User: What is the target, and where is its binding site?

Model: It is a bacterial DUF1844 domain-containing protein. The site combines helices rich in leucine and serine with neighbouring loops. All structures and outcomes here are predictions, with no measured binding behind them.

User: The target is: MSKKGDGFTMEEEGKQKLSTREAMPKIDFSSFILSLYSSGLVQLGKVEEPSTGKKSVNLDLAQHSIDMIAMLEEKTCGNLTSDEENLLKTLLSELRLAYVEARA

The starting nanobody is: EVQLVESGGGVVQPGGSLRLSCAASGFTFDYLAMSWVRQAPGKGPEWVSSIWVRLGYTLYADSVKGRFTISRDNSKNTLYLQMNSLRPEDTALYYCARDTFLLGTIYIDYSSQGTLVTVSS

Predicted structure:
């Protein structure tokens, strides 16, 4: 059994939620789009919904997540580092593929 | 049942190295991020590093960048943290964690019990 936290922000049954002040990754563009990607994966049933532990598909919300990342690609054109641009394109491609798979 | 079991902590002199291991079971290293978090005596938890296994993408806290390397071995479903050039301020209890990374925050649903790393002369 995984440890229930001492000194962490914890949910019951061994789950943890770290405080944003103490445990946040450095705030930057890559971290932001990774969080949007994670939301999209949950909405496409690739990752369990944290509160229920179950996978489900919501195509409308997933399309919204994809649209947000696509909007960021347009708005940031010419302003991204090579690493940021590559990550963004990869995340968008991955979500679009997963979206098509979830529709089948 | 999700389980995370870490090992590899110990006492080391400044400038030394340690490699932490975290064996995972009950899930696959697919879409989720895996993270290392540490907690120094009397302090709150501090995020150290994360890896998105499917993406091959890694992130590091500024305090450890260039000294620590996160990695994994898929055949053993095991996460690693190679810690080089250790400093006294790296002294902490180190946890590995499964991380959904929702909405710009570390969102850990399971963590290991922690392994103590002590850096002192």
């Amino acid at each position: 059994m995984s440890k229930k936290g001492d000194g962490f922000t914890m949910e019951e049954e061994g789950k943890q939620k770290l405080s944003t002040r103490e445990a946040m990754p450095k705030i930057d563009f890559s971290s932001f789009i990774l969080s949007l990607y994670s939301s999209g994966l949950v909405q496409l049933g690739k990752v369990e919904e944290p509160s229920t532990g179950k996978k489900s598909v919501n195509l409308d919300l997933a399309q919204h997540s994809i649209d947000m990342i696509a909007m960021l690609e347009e708005k940031t054109c010419g302003n991204l580092t090579s690493d940021e641009e590559n990550l963004l394109k990869t995340l968008l491609s991955e979500l679009r593929l997963a979206y098509v798979e979830a529709r089948a | 049942e999700v389980q995370l079991v870490e090992s590899g902590g110990g006492v080391v002199q400044p400038g030394g190295s340690l490699r932490l291991s975290c064996a995972a079971s009950g899930f696959t290293f697919d879409y989720l991020a895996m993270s290392w978090v540490r907690q120094a005596p009397g302090k709150g938890p501090e995020w150290v590093s994360s890896i998105w296994v499917r993406l091959g993408y890694t992130l590091y806290a500024d305090s450890v960048k260039g000294r620590f390397t996160i990695s994994r071995d898929n055949s053993k479903n095991t996460l690693y943290l190679q810690m080089n050039s250790l400093r006294p301020e790296d002294t902490a209890l180190y946890y590995c964690a499964r991380d959904t990374f929702l909405l710009g925050t570390i969102y850990i649903d399971y963590s290991s019990q922690g392994t103590l790393v002590t850096v002192s002369s």

Numbering is sequential along each chain, without an antibody scheme, and swaps are always in the binder. Take L55V, L102Q and I106V together. L55 touches target Y37 and L91, L102 meets target S38, S39 and P50, and I106 rests on target L18 and P25. What is the consequence?

Model: Predicted binding is unaltered, so the start remains the reference, the best design so far. V55 touches target T90 and L91, Q102 keeps only P50, and V106 grazes its neighbours. The looser packing seems tolerable.

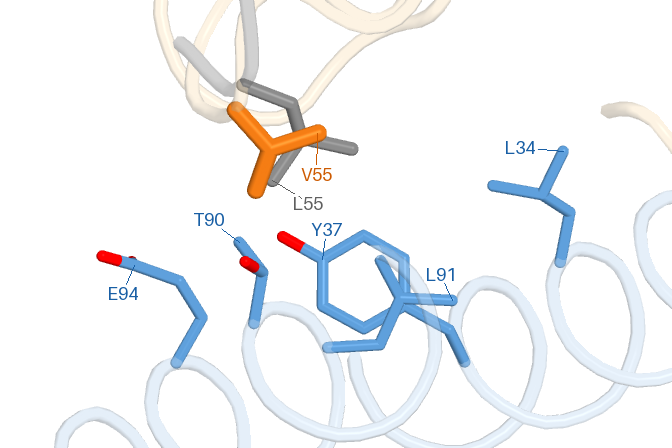
L55V near target Y37, T90 and L91, with the old side chain gray, the new one orange and target residues blue. Here and below, any dashes link polar atoms that lie close in one sampled model; the text follows the consensus of the predictions, so the two can differ.

User: T105 grazes target L18 and M24. Would binding be better or worse after T105V?

Model: Neither, it is predicted to be similar. Valine still brushes target M24, suggesting the threonine hydroxyl adds little.

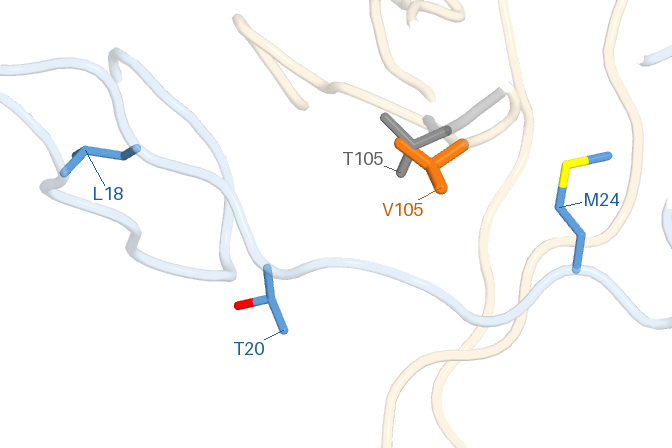
T105V near target L18, T20 and M24.

User: F101 sits against target P25, S31, L34 and S35. Does F101W bind more tightly or more loosely?

Model: More tightly, by prediction, and it becomes the reference. Tryptophan keeps those contacts and hydrogen-bonds to the backbone of target S31, while binder T105 settles against target M24. The larger ring, with an NH that phenylalanine lacks, probably suits this partly polar patch.

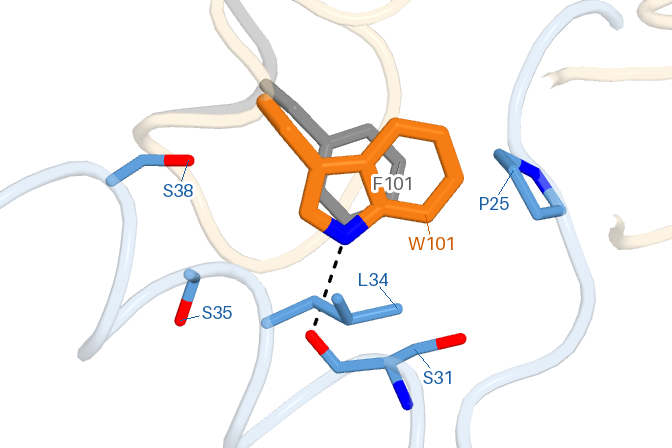
F101W among target P25, S31, L34 and S35.

User: W52 lies against target L34. Does W52R push affinity up or down?

Model: Down, in the prediction. Arginine keeps target L34 and hydrogen-bonds to S38, but the binder shifts, W101 loses target S31, and T100 loses its backbone bond to target S38. Those losses may outweigh the new bond.

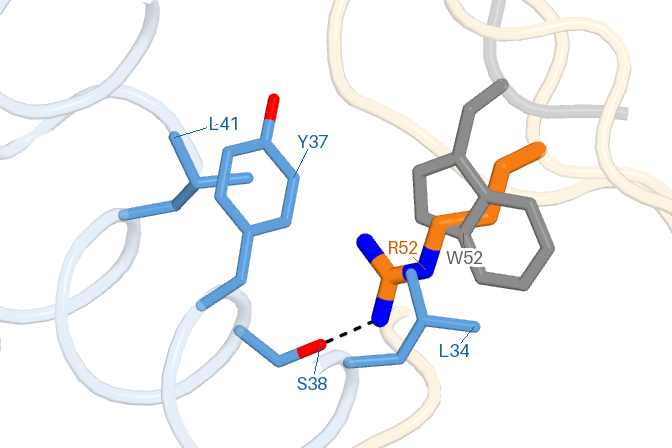
W52R beside target L34, Y37 and S38.

User: G104 lightly touches target I27, S31 and S35. What is the net effect of G104S?

Model: No net effect is predicted. Serine hydrogen-bonds to target S35, but the pose moves and binder L102 leaves target S39, perhaps cancelling any benefit.

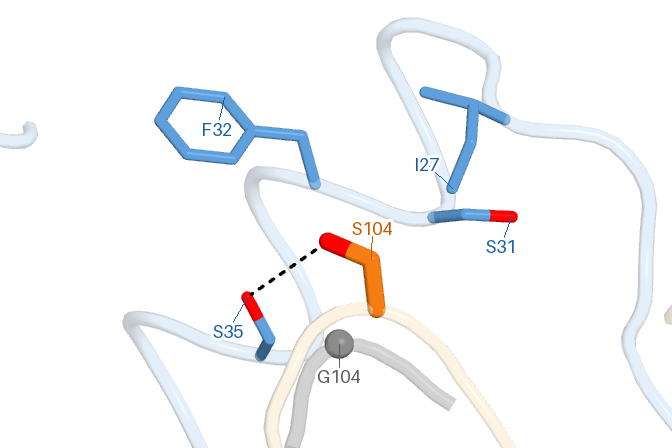
G104S near target I27, S31 and S35.

User: Summarise the consequence of G104Q at that same lightly engaged glycine.

Model: Computed binding is unaltered. Glutamine lies against target F32 and S35, so there seems to be room for a side chain, but little reward.

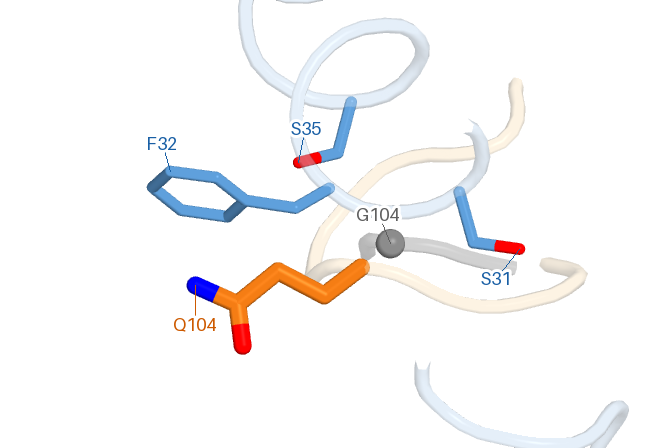
G104Q near target S31, F32 and S35.

User: Y107 rests on target P50. Would Y107L bind better or worse?

Model: Neither, it is expected to be similar. Leucine leaves target P50 and just brushes T20, suggesting the ring's contact with proline is dispensable.

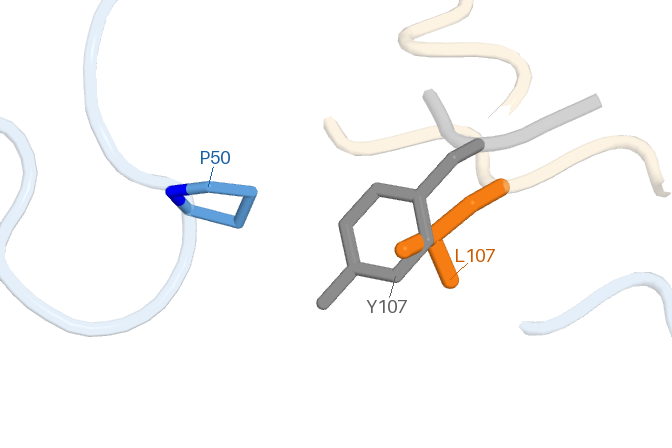
Y107L near target P50.

User: Y57 hydrogen-bonds to target S30 and D83 and touches L34 and L87. Is Y57F tighter or looser than the reference?

Model: Neither; it is predicted to bind about as well. Phenylalanine loses the hydrogen bonds but contacts target S30, L34 and L87, so the hydroxyl appears optional.

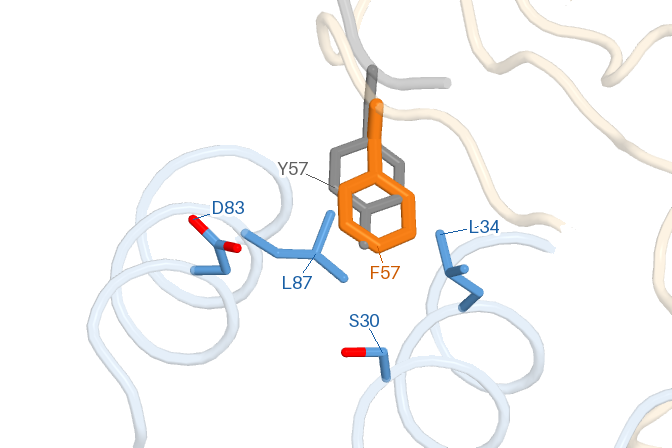
Y57F among target S30, L34, D83 and L87.

User: Now combine Y57H, L102F and G104Q. Y57 and G104 sit as described, and L102 touches target S38, S39, V42 and P50. Does affinity go up or down?

Model: Down, as modelled. In a shifted pose, H57 keeps only target L87, F102 meets target V42 and P50, and Q104 touches target S35. G104Q alone is neutral, which casts suspicion on the other swaps or the combination.

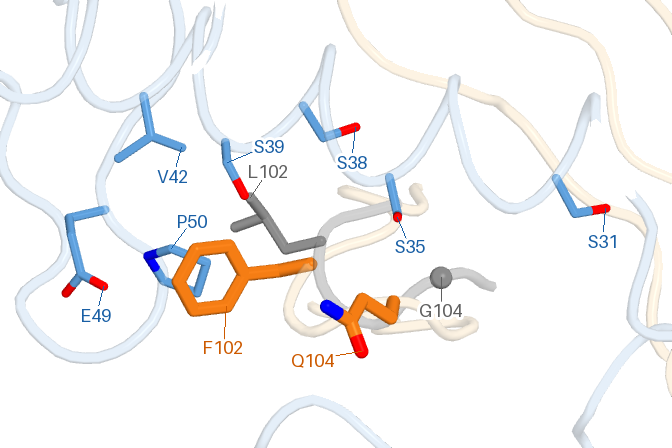
L102F and G104Q near target S35, V42 and P50.

User: Y31 touches target L41 and K46, R54 forms a salt bridge with target E94, and L55 meets target Y37 and L91. What is the net effect of Y31N, R54Y and L55P?

Model: A large net loss in predicted binding. No reliable pose emerges, so contacts cannot explain it. Removing the charge that pairs with target E94 could hurt, as could proline distorting the binder's loop, but no swap is isolated.

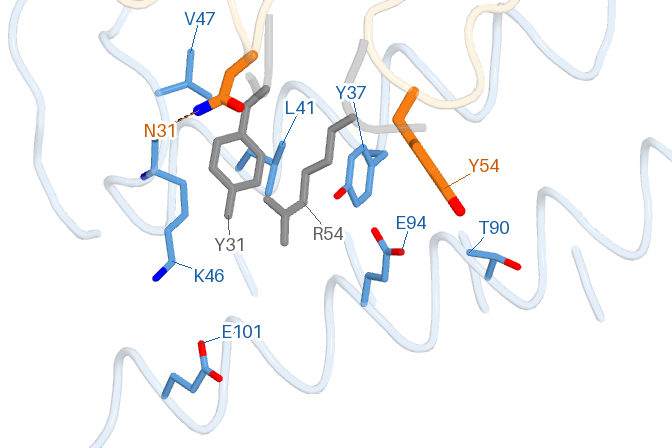
Y31N and R54Y with target L41, K46 and E94.

User: L32 touches target V47, with Y31 and L102 placed as before. Summarise the consequence of Y31D, L32G and L102G.

Model: Predicted binding is unaltered. D31 keeps target L41 and K46, G32 grazes target L41 and V47, and G102 has no lasting contact. The pose shifts, and new contacts, including binder W52 with target Y37 and S38, may offset lost hydrogen bonds.

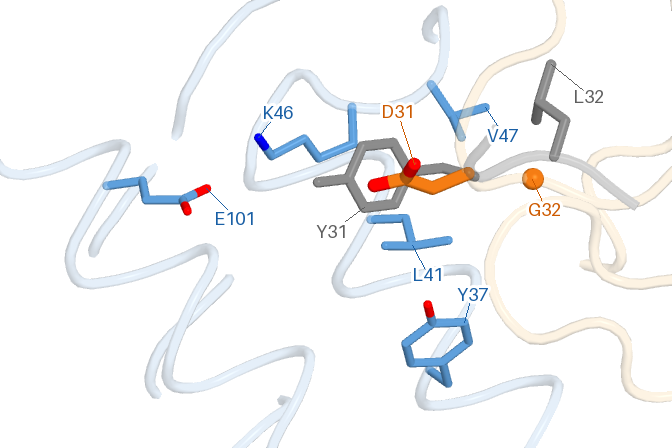
Y31D and L32G near target L41, K46 and V47.

User: In the reference, T105 contacts target M24 and P25. Better or worse after T105S?

Model: Neither, the prediction is similar. Serine keeps only target M24 as the pose moves, so threonine's methyl seems to matter little.

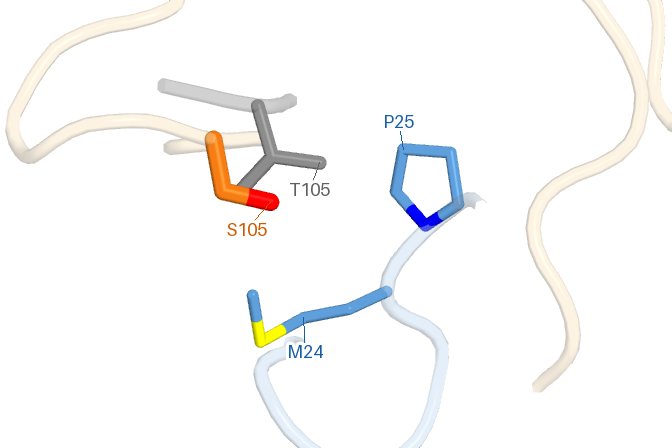
T105S beside target M24 and P25.

User: Back to Y107, on target P50. Does Y107F bind more tightly or more loosely?

Model: About as well, by computation. Phenylalanine keeps target P50 and reaches G7 in an altered pose, so this hydroxyl also looks unnecessary. The reference still carries only F101W.

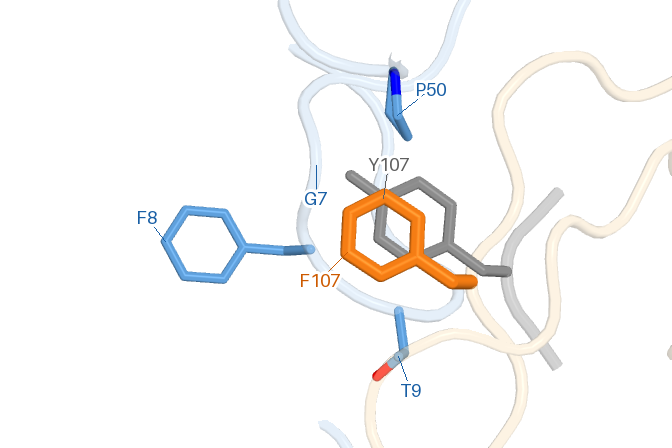
Y107F near target G7 and P50.

User: W52 touches target L34, Y107 touches target P50, and D109 sits near the likewise negative target E48. Do W52F, Y107I and D109I together push affinity up or down?

Model: Up, by prediction, making this variant the reference. F52 contacts target L34 and Y37, I107 meets target E22, and I109 brushes target E48. The pose shifts, and W101 loses its hydrogen bond to target S31 and its contact with L34. Relief of charge repulsion and refitted packing are plausible causes, though this variant cannot separate them.

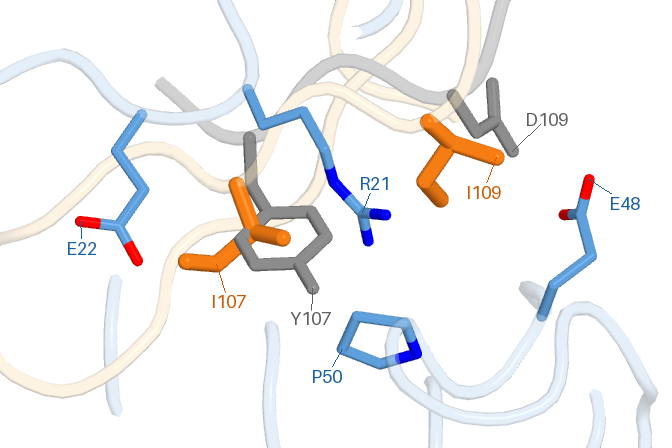
Y107I and D109I near target E22, E48 and P50.

User: L32 now only grazes target V47. What is the net effect of L32G alone?

Model: A net gain in predicted binding, and the swap joins the reference. Glycine merely brushes target L41 and V47, so contacts don't explain it. Shedding an underused side chain may ease the fit, though the earlier neutral variant containing L32G suggests context matters.

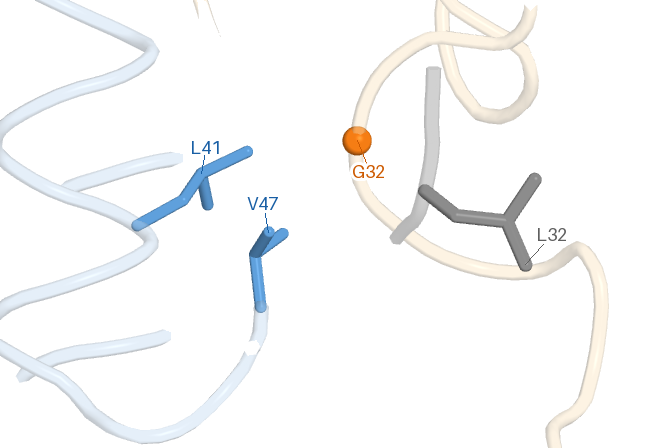
L32G near target L41 and V47.

User: I107 now lies against target E22 and P50. Summarise the consequence of I107Y.

Model: Reduced binding is predicted, so isoleucine stays. Tyrosine keeps only target P50, the binder moves, and I106 loses its packing and backbone hydrogen bond with target A23. Isoleucine's branching near the backbone may favor that pairing. Leucine gave no gain, albeit in an earlier reference.

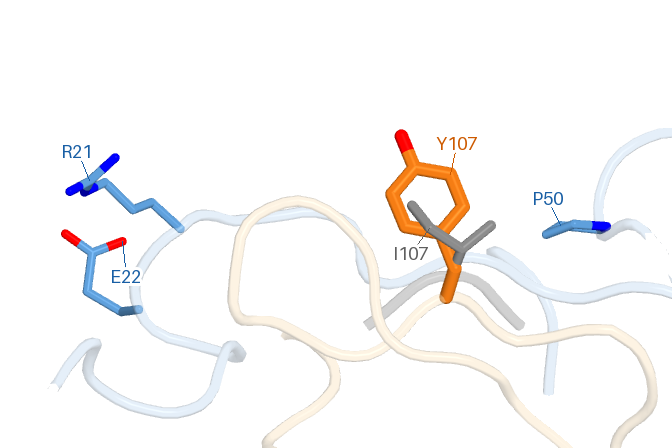
I107Y near target R21, E22 and P50.

User: W101 touches target P25, S31 and S35. Would W101L bind better or worse?

Model: Worse, according to the prediction. Leucine touches target L34 and S35 but misses P25 and S31, and the shifted pose separates binder I106 from target A23. A broad ring probably spans this patch best, even without its earlier hydrogen bond.

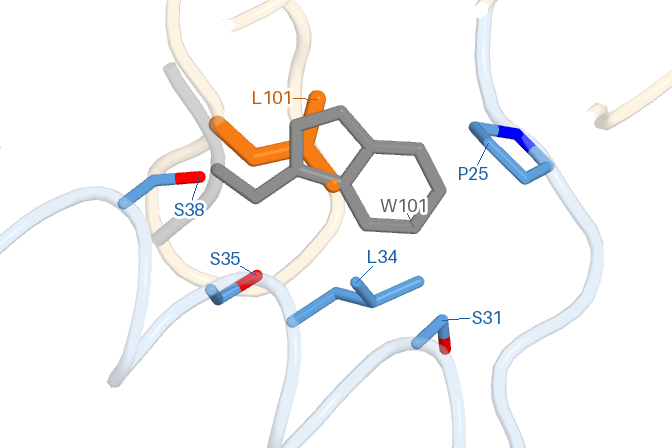
W101L among target P25, S31, L34 and S35.

User: L55 rests on target Y37 and L91. Is L55M tighter or looser?

Model: Neither; modelled binding is about the same. Methionine keeps those contacts and adds target T90, while binder R54 loses packing against target E94. Either hydrophobic side chain seems adequate.

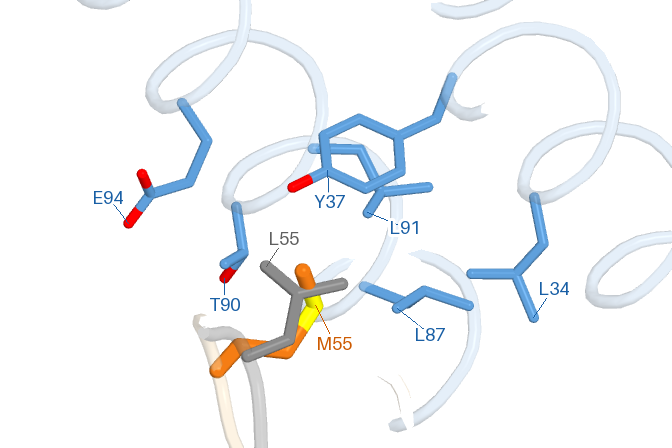
L55M near target Y37, T90 and L91.

User: L102 now only brushes target S35 and S39. What is the net effect of L102G?

Model: No net effect is predicted. Glycine grazes target S35, binder L103 gains target F32, and I107 loses target E22. The leucine at 102 apparently contributes little.

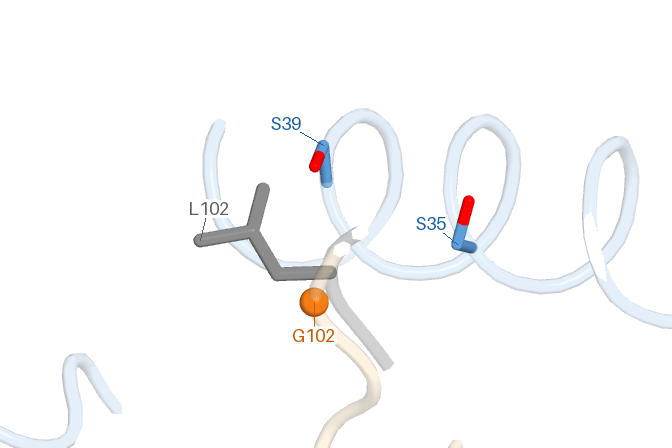
L102G near target S35 and S39.

User: Which design is best overall?

Model: The one carrying L32G, W52F, F101W, Y107I and D109I. It is predicted to bind far better than the start, with a confidently modelled interface.

Its sequence is: EVQLVESGGGVVQPGGSLRLSCAASGFTFDYGAMSWVRQAPGKGPEWVSSIFVRLGYTLYADSVKGRFTISRDNSKNTLYLQMNSLRPEDTALYYCARDTWLLGTIIIIYSSQGTLVTVSS

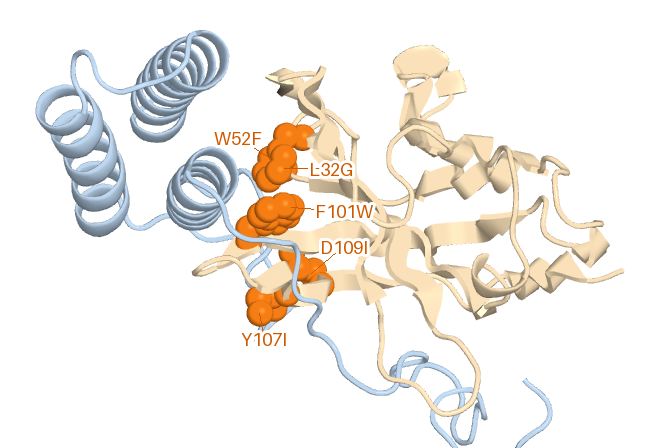
The final complex, target pale blue and binder pale orange, with side chains that differ from the start as orange spheres.

User: What does this target want from a binder?

Model: The predictions favor tryptophan at binder position 101, spanning target P25, S31 and S35, and isoleucine at 107, between the backbone bonds that binder I106 and I108 make with target A23 and R21. In that setting they also favor glycine at 32.

The favored design lays hydrophobic F52, L55 and Y57 over target L34, Y37, L87 and L91. It pairs binder R54 with target E94 and binder R98 with target E48, with an uncharged residue nearby at 109, though these charge choices are not tested alone. Binder positions 102, 104 and 105 tolerate several swaps without gain.

The predictions argue against arginine at 52, leucine at 101 and restoring tyrosine at 107. They also disfavor combining Y57H, L102F and G104Q, and above all Y31N, R54Y and L55P. An added hydrogen bond or contact is not enough by itself, probably because the rest of the interface can move in response.